The binder covers a surface of ribosome hibernation promoting factor from Gammaproteobacteria that is made up of an early loop, the helix that follows it, a neighboring strand turn and the start of a second helix. The binder is a nanobody (VHH) of 113 residues, numbered sequentially along the chain rather than by an antibody scheme. All structures and outcomes here reflect a model's prediction of the interface, and none is a laboratory measurement.

Target sequence: MQITITDDGIKVTDALKQYILDKFKRLERITHKTTTIHITLSLENLDQVAKALVHTHGTEFYASAENESLYPAIDTLIDRIEQQINKHKQKIKEKRHDRSEKYGPEESKEL

Starting design: DVQLQASGGGSVQAGGSLRLSCVASQNVSDLDLVGWYRQVPGSQRERVALIAGSKIRYAGSVEGRFTISRDNAKNSIYLQMNNLKPEDSAVYYCRATYGKTYWGQGTQVTVSS

Predicted structure:
């Protein structure tokens, strides 16, 4: 899993970098080892904004979060990304389960 | 932990100027975010001015009148407040982040009409 952090001219201290790396490490258990994570940090007006683009399993996941400080924004960001990945993995399991059943032409219409 | 000491508040007439200072216990260039907030009794603290790296941002109500700056040699951040208005009266706080959030003690600014 590869994590890249970019900014738009804000300061990314060692404390902030380590916080991001530690928080996003929990994605390792739900992603491929070849997963790439691009995190963008910015100051939009008075809001600290964190964005994540995660590429795993041939799928992309995107989330954004904002706060007065980047640390709570990172907490929200990782929660949103994890929820998206888990929802996608559940949809794949449901489609795989439906295809493996020998019930006839019953079709799933859920995404 | 980062310790912050704010000073420079006082009373001025409308149209006057004040300069607030905040001294940090470590180099301010090593902090993620530094800035000034203000609070009127009975209200939430509001953001006034922020520095994050090379980026500086102001609340719309103070833009053009207030200037935030830092002096790394003195471990200090400043708020130059010009053309002060009665609605700028508040307790002003400096804030910094580095792993977590740190607040200075408030300094009172009072602007009379």
């Amino acid at each position: 899993m590869q994590i890249t952090i970019t900014d738009d001219g804000i300061k990314v201290t060692d404390a902030l970098k380590q916080y991001i790396l530690d928080k996003f490490k929990r994605l390792e258990r739900i992603t491929h080892k070849t997963t790439t994570i691009h995190i963008t940090l910015s100051l939009e007006n008075l809001d600290q904004v964190a964005k994540a683009l995660v590429h795993t399993h041939g799928t992309e996941f995107y989330a954004s979060a904002e706060n007065e400080s980047l640390y709570p924004a990172i907490d929200t960001l990782i929660d949103r990304i994890e929820q998206q990945i888990n929802k996608h993995k559940q949809k794949i399991k449901e489609k795989r389960h439906d295809r493996s059943e020998k019930y006839g032409p019953e079709e799933s219409k859920e995404l | 932990d980062v310790q912050l000491q704010a000073s420079g508040g006082g009373s001025v007439q409308a149209g006057g100027s004040l300069r607030l200072s905040c001294v940090a216990s470590q180099n301010v260039s090593d902090l993620d975010l530094v800035g000034w907030y203000r609070q009127v009794p009975g209200s939430q603290r509001e953001r006034v001015a922020l520095i994050a790296g090379s980026k500086i941002r102001y609340a719309g109500s103070v833009e053009g009148r207030f200037t935030i700056s830092r002096d790394n040699a003195k471990n200090s951040i400043y708020l130059q407040m010009n053309n002060l208005k009665p609605e700028d009266s508040a307790v002003y706080y400096c804030r910094a982040t580095y792993g977590k959030t740190y607040w200075g003690q408030g300094t009172q600014v009072t602007v009379s009409s």

Each trial makes substitutions in the current lead, the best binder so far, and is compared with it.

## Trial 1: CDR1

The pair p.Leu31Phe/p.Leu33Asn is predicted to be deleterious. Binder Leu31 only grazes target Lys11 and Thr13, while Leu33 packs against target Gln48. The variant has no reliable pose, so neither substitution can be singled out, and the starting design remains the current lead.

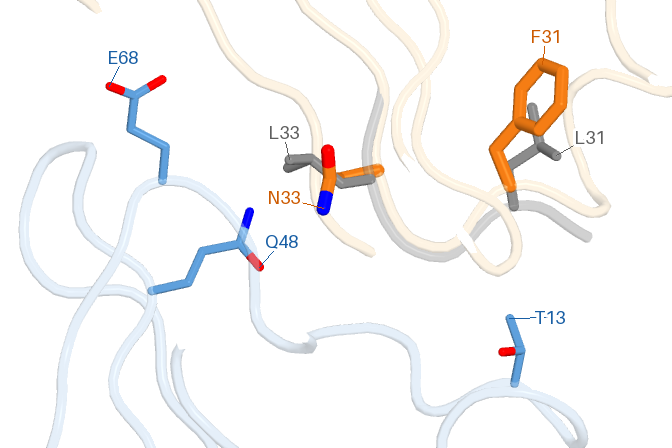
Close-up of p.Leu31Phe/p.Leu33Asn with target Thr13, Gln48 and Glu68, showing old side chains in gray, new ones in orange and target residues in blue. These views use one predicted model apiece and draw its polar contacts as dashes; the text follows the consensus of the predictions, so the two can differ.

## Trial 2: CDR1 and CDR3

Together, p.Leu31Phe/p.Thr97Glu are predicted to be strongly beneficial, and both are carried forward. Phe31 stays as peripheral as the leucine. Binder Thr97 packs on target Tyr71, whereas the longer Glu97 packs on and hydrogen-bonds to target Ser69. Binder Asp32 stops packing on Tyr71. The new hydrogen bond is a plausible source of the gain, but the two substitutions are not separated.

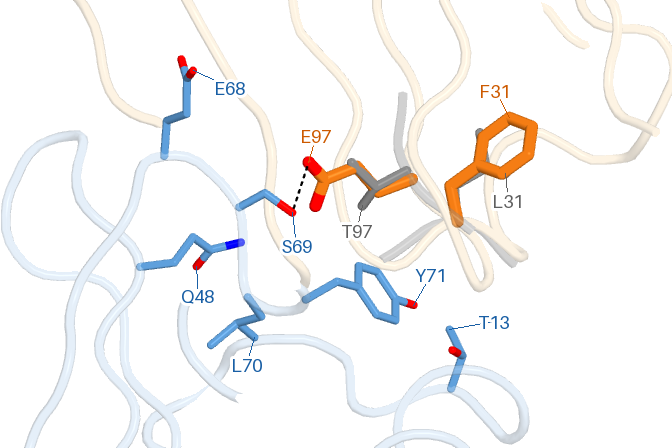
Substitutions p.Leu31Phe/p.Thr97Glu with target Thr13, Gln48, Ser69 and Tyr71.

## Trial 3: CDR2

The substitution p.Ala52Glu is predicted to be strongly deleterious. Binder Ala52 rests against target Ile10, and with glutamate no dependable pose emerges. A long, charged side chain probably fits poorly beside this hydrophobic residue.

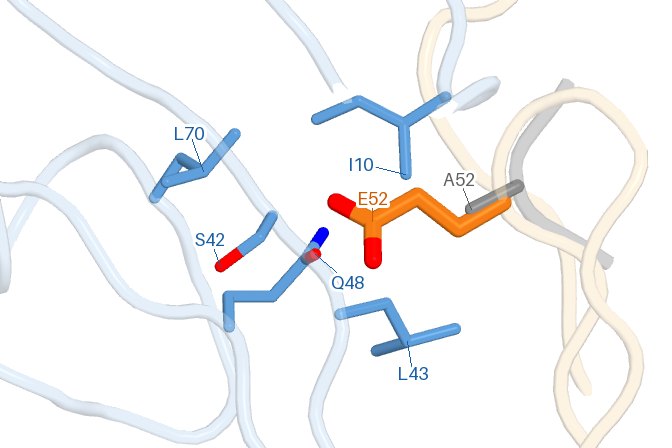
The p.Ala52Glu variant laid onto the earlier design's pose, with target Ile10, Leu43 and Leu70.

## Trial 4: CDR1 and CDR3

A strongly deleterious effect is predicted for p.Phe31Tyr/p.Tyr98Phe. One ring gains a hydroxyl at the edge of the interface, and the other, which packs on target Thr13 and Ala15, loses one. The model cannot place the variant with confidence, and either change could be responsible.

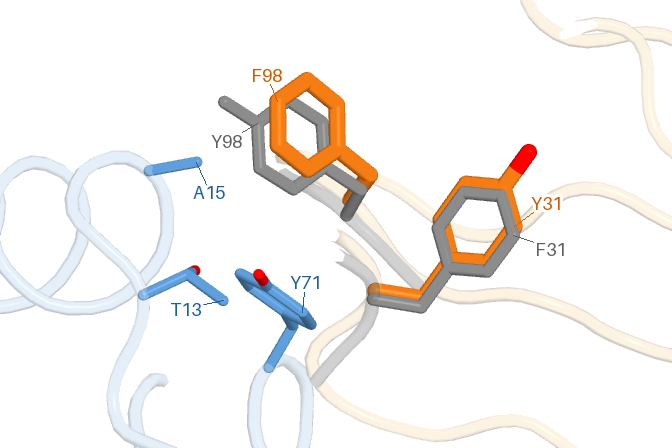
Substitutions p.Phe31Tyr/p.Tyr98Phe with target Thr13, Ala15 and Tyr71.

## Trial 5: CDR1

On its own, p.Phe31Asp is predicted to be strongly deleterious. The pose becomes uncertain even though binder Phe31 merely brushes target Lys11 and Thr13. Contacts do not explain this, although the ring may help to shape CDR1.

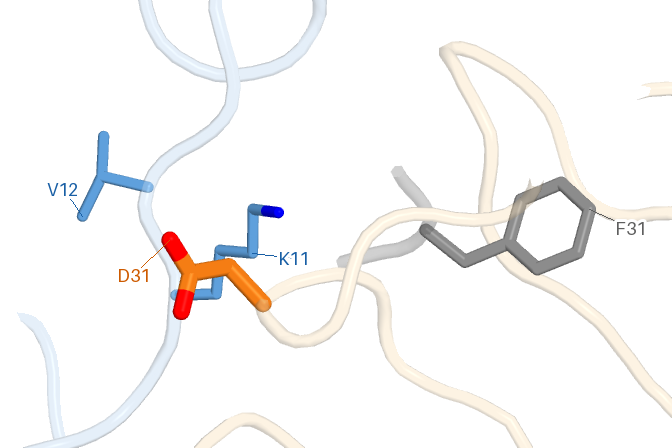
The p.Phe31Asp variant laid onto the earlier design's pose, with target Lys11 and Val12.

## Trial 6: CDR2

The change p.Arg57Asn is predicted to be strongly deleterious. Binder Arg57 lies along target Leu43 and Asn45, and the variant has no settled pose. The short, neutral asparagine may lack the reach to cover this turn.

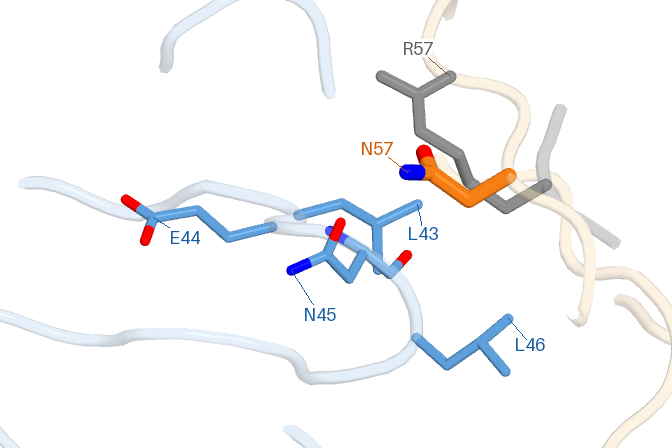
Substitution p.Arg57Asn with target Leu43, Asn45 and Leu46.

## Trial 7: CDR2

The substitution p.Ala52Ser is predicted to be beneficial and joins the current lead. Serine keeps the alanine's packing on target Ile10 and adds a hydrogen bond to the backbone of target Lys11. Nearby, binder Lys55 shifts its packing from target Leu43 to Ile10. The hydroxyl appears to supply a polar partner for very little added bulk.

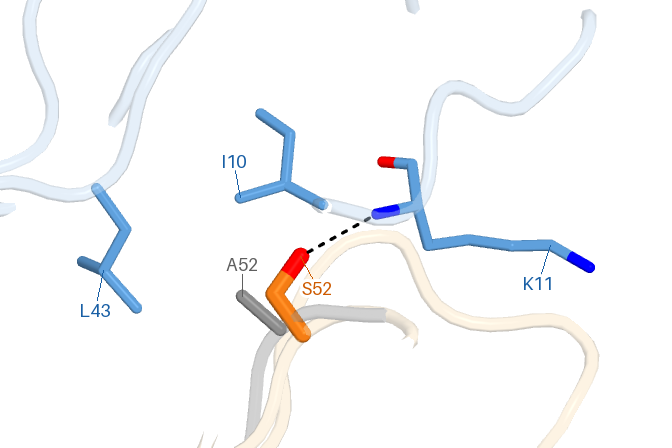
Substitution p.Ala52Ser with target Ile10, Lys11 and Leu43.

## Trial 8: CDR2

For p.Ser52Tyr, the predicted effect is strongly deleterious. The serine's contacts with target Ile10 and Lys11 give way to an unresolved pose. Tyrosine also has a hydroxyl, but carries it on a ring that is probably too large for the site.

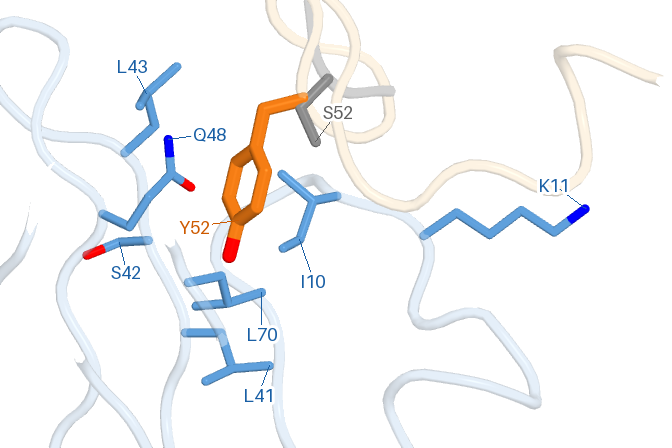
Substitution p.Ser52Tyr with target Ile10, Lys11, Leu43 and Leu70.

## Trial 9: CDR2

The change p.Leu50Thr is predicted to be strongly deleterious. Binder Leu50 packs on target Leu46, whereas threonine only skims target Leu43. The shorter, more polar side chain likely leaves these target leucines without a hydrophobic partner.

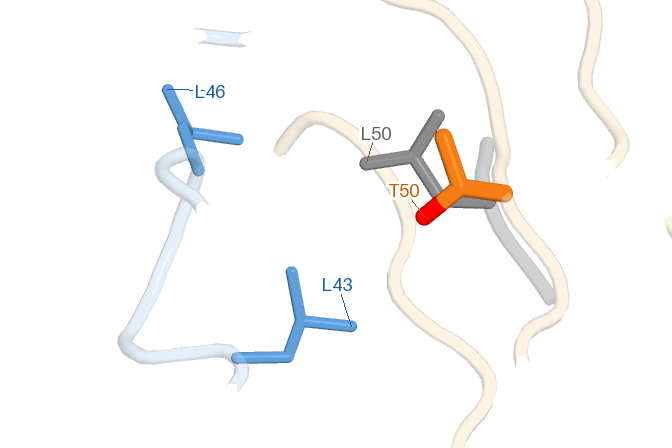
Substitution p.Leu50Thr with target Leu43 and Leu46.

## Trial 10: CDR3

The pair p.Glu97Gln/p.Lys100Arg is predicted to be neutral and is not kept. Gln97 preserves the hydrogen bonds that Glu97 makes in the current lead to target Gln48 and Ser69, and adds packing on target Tyr71. Arg100, like the lysine, hardly meets Tyr71, while binder Arg95 loses its salt bridge to target Glu68. Hydrogen bonding may matter more than charge at binder position 97, though the paired change leaves this uncertain.

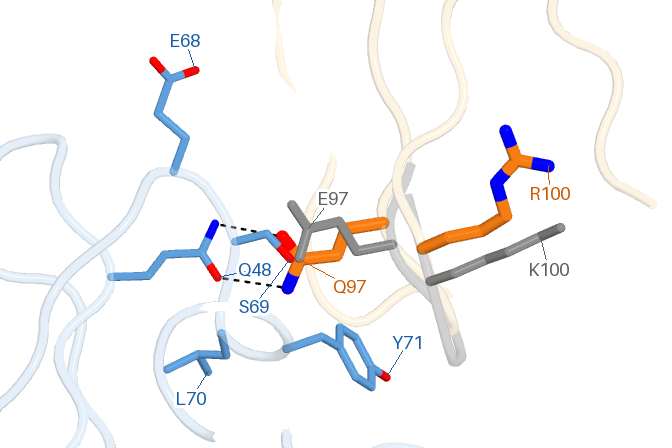
Substitutions p.Glu97Gln/p.Lys100Arg with target Gln48, Glu68, Ser69 and Tyr71.

## Trial 11: CDR2

A strongly deleterious outcome is predicted for p.Ser52Phe. Phenylalanine cannot reproduce the serine's hydrogen bond to target Lys11, and no credible pose results. Since alanine is accommodated but glutamate and both aromatics are not, size is the likeliest constraint.

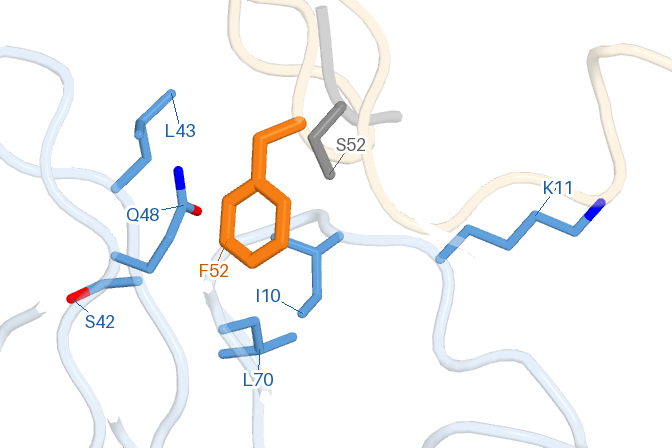
Substitution p.Ser52Phe with target Ile10, Lys11, Leu43 and Leu70.

## Trial 12: CDR1

Made alone, p.Leu33Asn is predicted to be beneficial and is carried forward. Asn33 gives up most of the leucine's contact with target Gln48. Binder Leu50 moves from target Leu46 to Leu43, Arg57 gains packing on Leu46, and Glu97 gains packing on target Tyr71. Binder Asp32 loses a hydrogen bond to the target Thr13 backbone, and Arg95 loses its salt bridge to target Glu68.

The smaller residue may let its neighbors settle differently. Phe31 and Asn33 also occur together in trial 1, without Ser52 and Glu97, so their effect seems to depend on the surrounding sequence.

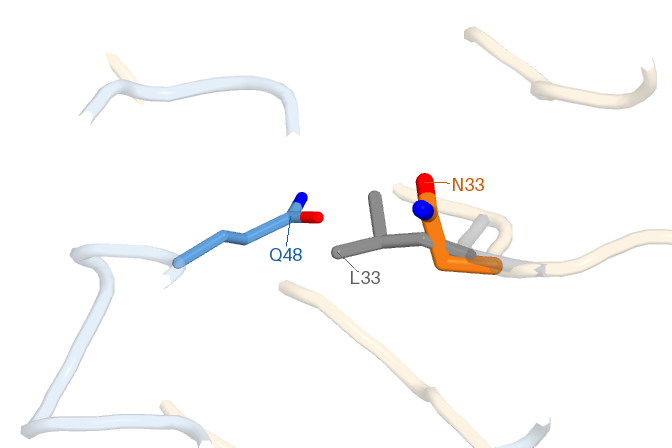
Substitution p.Leu33Asn with target Gln48.

## Trial 13: CDR2

The substitution p.Arg57Leu is predicted to be strongly deleterious. Leucine still packs on target Leu43 and Leu46 but no longer on Asn45. Hydrogen bonds from binder Tyr37 to target Glu68 and from binder Lys55 to the target Asp8 backbone also disappear. As with asparagine, the loss of arginine's length or charge may be the cause.

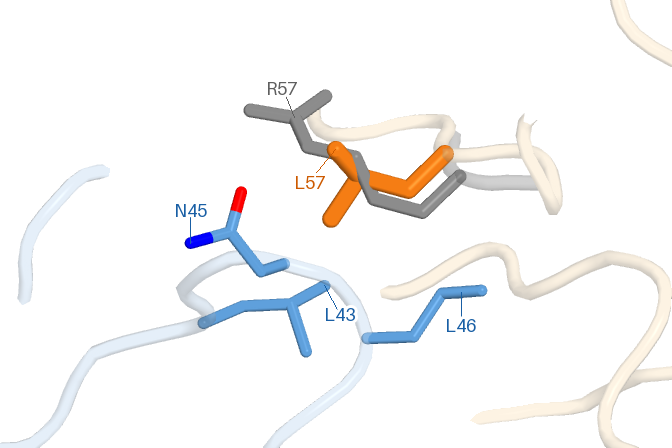
Substitution p.Arg57Leu with target Leu43, Asn45 and Leu46.

## Trial 14: CDR3

The change p.Lys100Leu is predicted to be neutral, leaving the current lead in place. Binder Lys100 only grazes target Tyr71, and leucine makes no consistent contact. Binder Asp32 loses its packing on target Leu16 at no evident cost. Position 100 seems to contribute little.

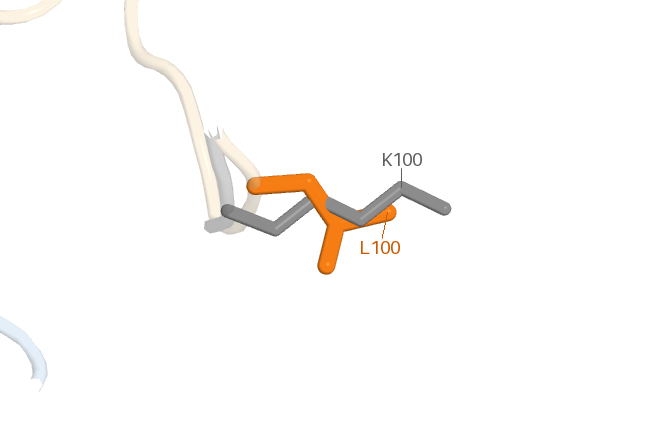
Substitution p.Lys100Leu, with no target residue close enough to be drawn.

## Trial 15: CDR2

A neutral effect is predicted for p.Ala59His, which is not adopted. Both side chains make only glancing contact with target Leu46, suggesting that this edge of the binder has room for a ring but gains nothing from it.

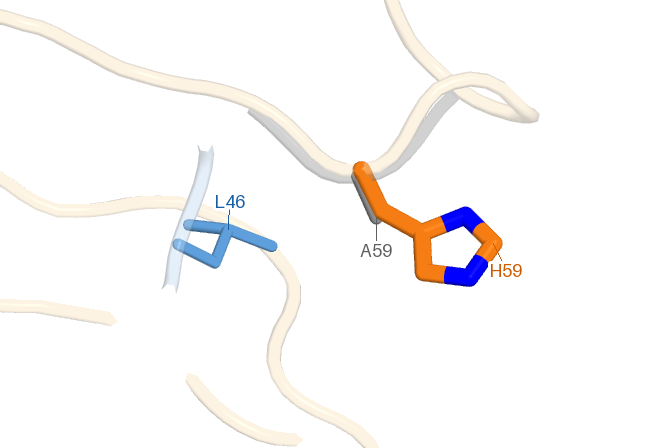
Substitution p.Ala59His with target Leu46.

## Trial 16: CDR3

The pair p.Tyr98Gln/p.Gly99Phe is predicted to be strongly deleterious. Gln98 gives up the tyrosine's packing on target Thr13 and Ala15 and just brushes target Tyr71. Phe99 keeps the glycine's backbone hydrogen bond to Tyr71 and reaches target Tyr19.

Binder Asp32 stops packing on target Thr13 and Leu16, Glu97 trades its hydrogen bond to target Ser69 for one to the Leu70 backbone, and Arg95 picks up Ser69. The new aromatic contact apparently fails to offset the disruption, which cannot be assigned to either substitution alone.

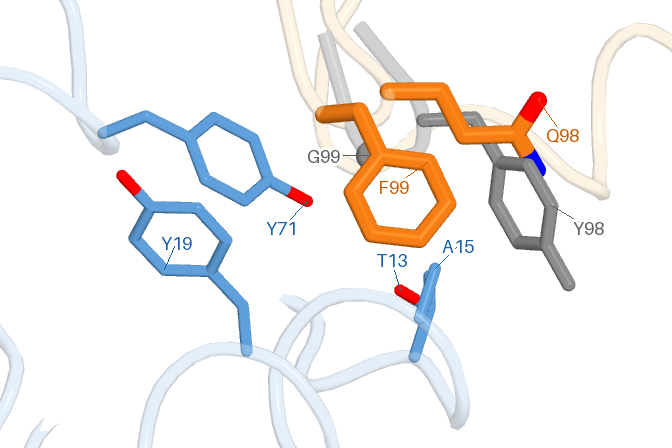
Substitutions p.Tyr98Gln/p.Gly99Phe with target Thr13, Ala15, Tyr19 and Tyr71.

## Trial 17: CDR3

The substitution p.Arg95Lys is predicted to be strongly deleterious. Lysine keeps the arginine's hydrogen bond to the target Glu68 backbone and adds one to Ser69. However, binder Glu97 switches from Ser69 to the target Leu70 backbone, Tyr37 loses its bond to Glu68, and Tyr98 comes away from target Thr13. With charge conserved, arginine's shape probably matters in organizing this network.

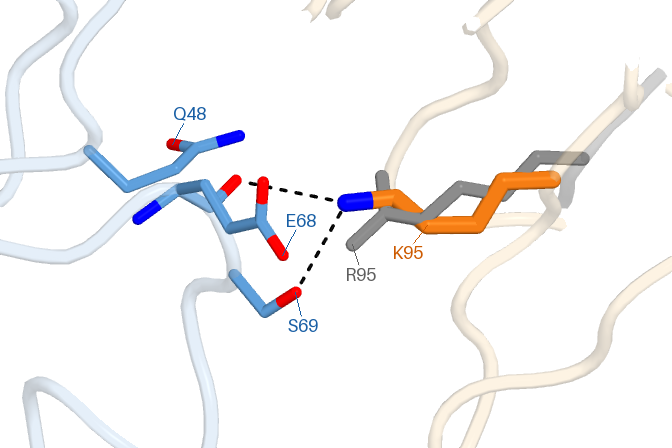
Substitution p.Arg95Lys with target Gln48, Glu68 and Ser69.

## Trial 18: CDR1

For p.Asp32Gly, the prediction is strongly deleterious. Binder Asp32 hydrogen-bonds to target Thr13 and Tyr71 and packs on both and on Leu16, while glycine only skims Lys11 and Thr13. Binder Leu50 regains target Leu46, but packing is lost from binder Arg57 to Leu46, Glu97 to Tyr71 and Tyr98 to Thr13. The carboxylate likely anchors the binder between the target's loop and second helix.

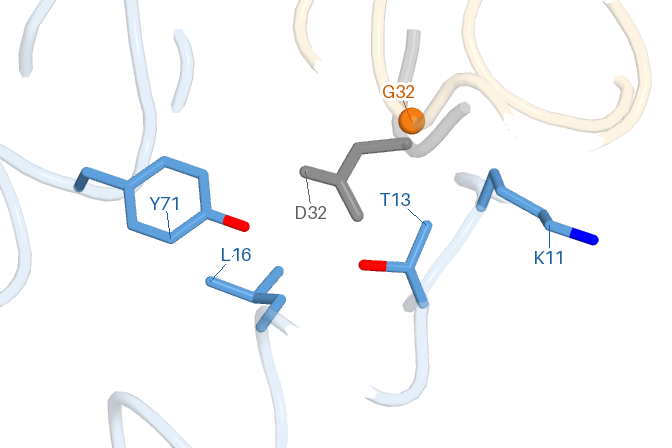
Substitution p.Asp32Gly with target Lys11, Thr13, Leu16 and Tyr71.

## Trial 19: CDR1

The change p.Asp32Ser is predicted to be strongly deleterious. Serine makes neither of the aspartate's hydrogen bonds and only lightly touches target Lys11, Thr13, Leu16 and Tyr71. Binder Leu50 again replaces Arg57 on target Leu46, and binder Tyr98 leaves target Thr13 and Ala15. A short hydroxyl side chain seems unable to span Thr13 and Tyr71.

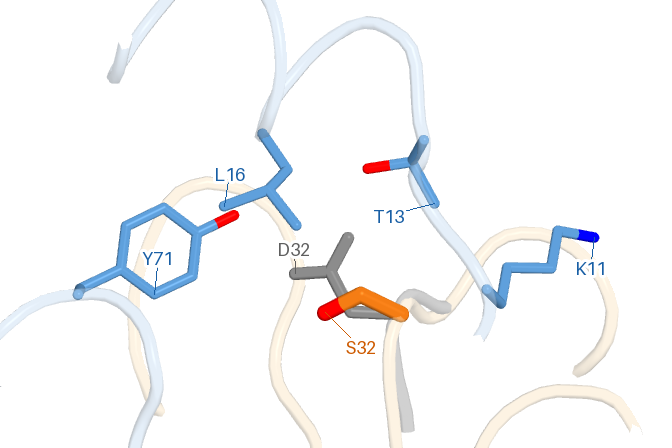
Substitution p.Asp32Ser with target Lys11, Thr13, Leu16 and Tyr71.

## Final design and target preferences

The best design overall comes from trial 12 and carries p.Leu31Phe/p.Leu33Asn/p.Ala52Ser/p.Thr97Glu. It is predicted to be far better than the starting design, with a confidently modelled interface.

Final design: DVQLQASGGGSVQAGGSLRLSCVASQNVSDFDNVGWYRQVPGSQRERVALISGSKIRYAGSVEGRFTISRDNAKNSIYLQMNNLKPEDSAVYYCRAEYGKTYWGQGTQVTVSS

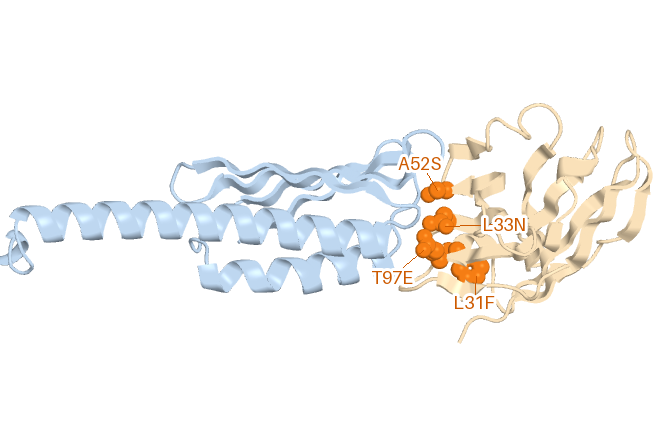
The whole final complex, with the target in pale blue, the binder in pale orange and side chains that differ from the start as orange spheres.

Around target Thr13, Ala15 and Tyr71, the predictions favor an aspartate at binder position 32 that bridges Thr13 and Tyr71. Binder Tyr98 and Gly99 flank this contact and are best retained, although neither is tested alone. At target Glu68 and Ser69, the favored arrangement is binder Arg95 with a long hydrogen-bonding residue, glutamate or possibly glutamine, at 97.

Beside target Ile10 and Lys11, the predictions favor a small residue at binder position 52, preferably serine. Across target Leu43, Asn45 and Leu46, they favor hydrophobic Leu50 and the long side chain of Arg57. In the final context, they also prefer phenylalanine at binder position 31 and asparagine at 33. Binder Ser29, Ser54 and Lys55 hold the target's early loop, and framework Tyr37 and Arg47 engage target Glu68 and Asp47, respectively, but none of these is varied.

Binder positions 59 and 100 appear tolerant. The predictions disfavor bulk at 52, aspartate at 31, lysine at 95, and shorter side chains at 32, 50 or 57.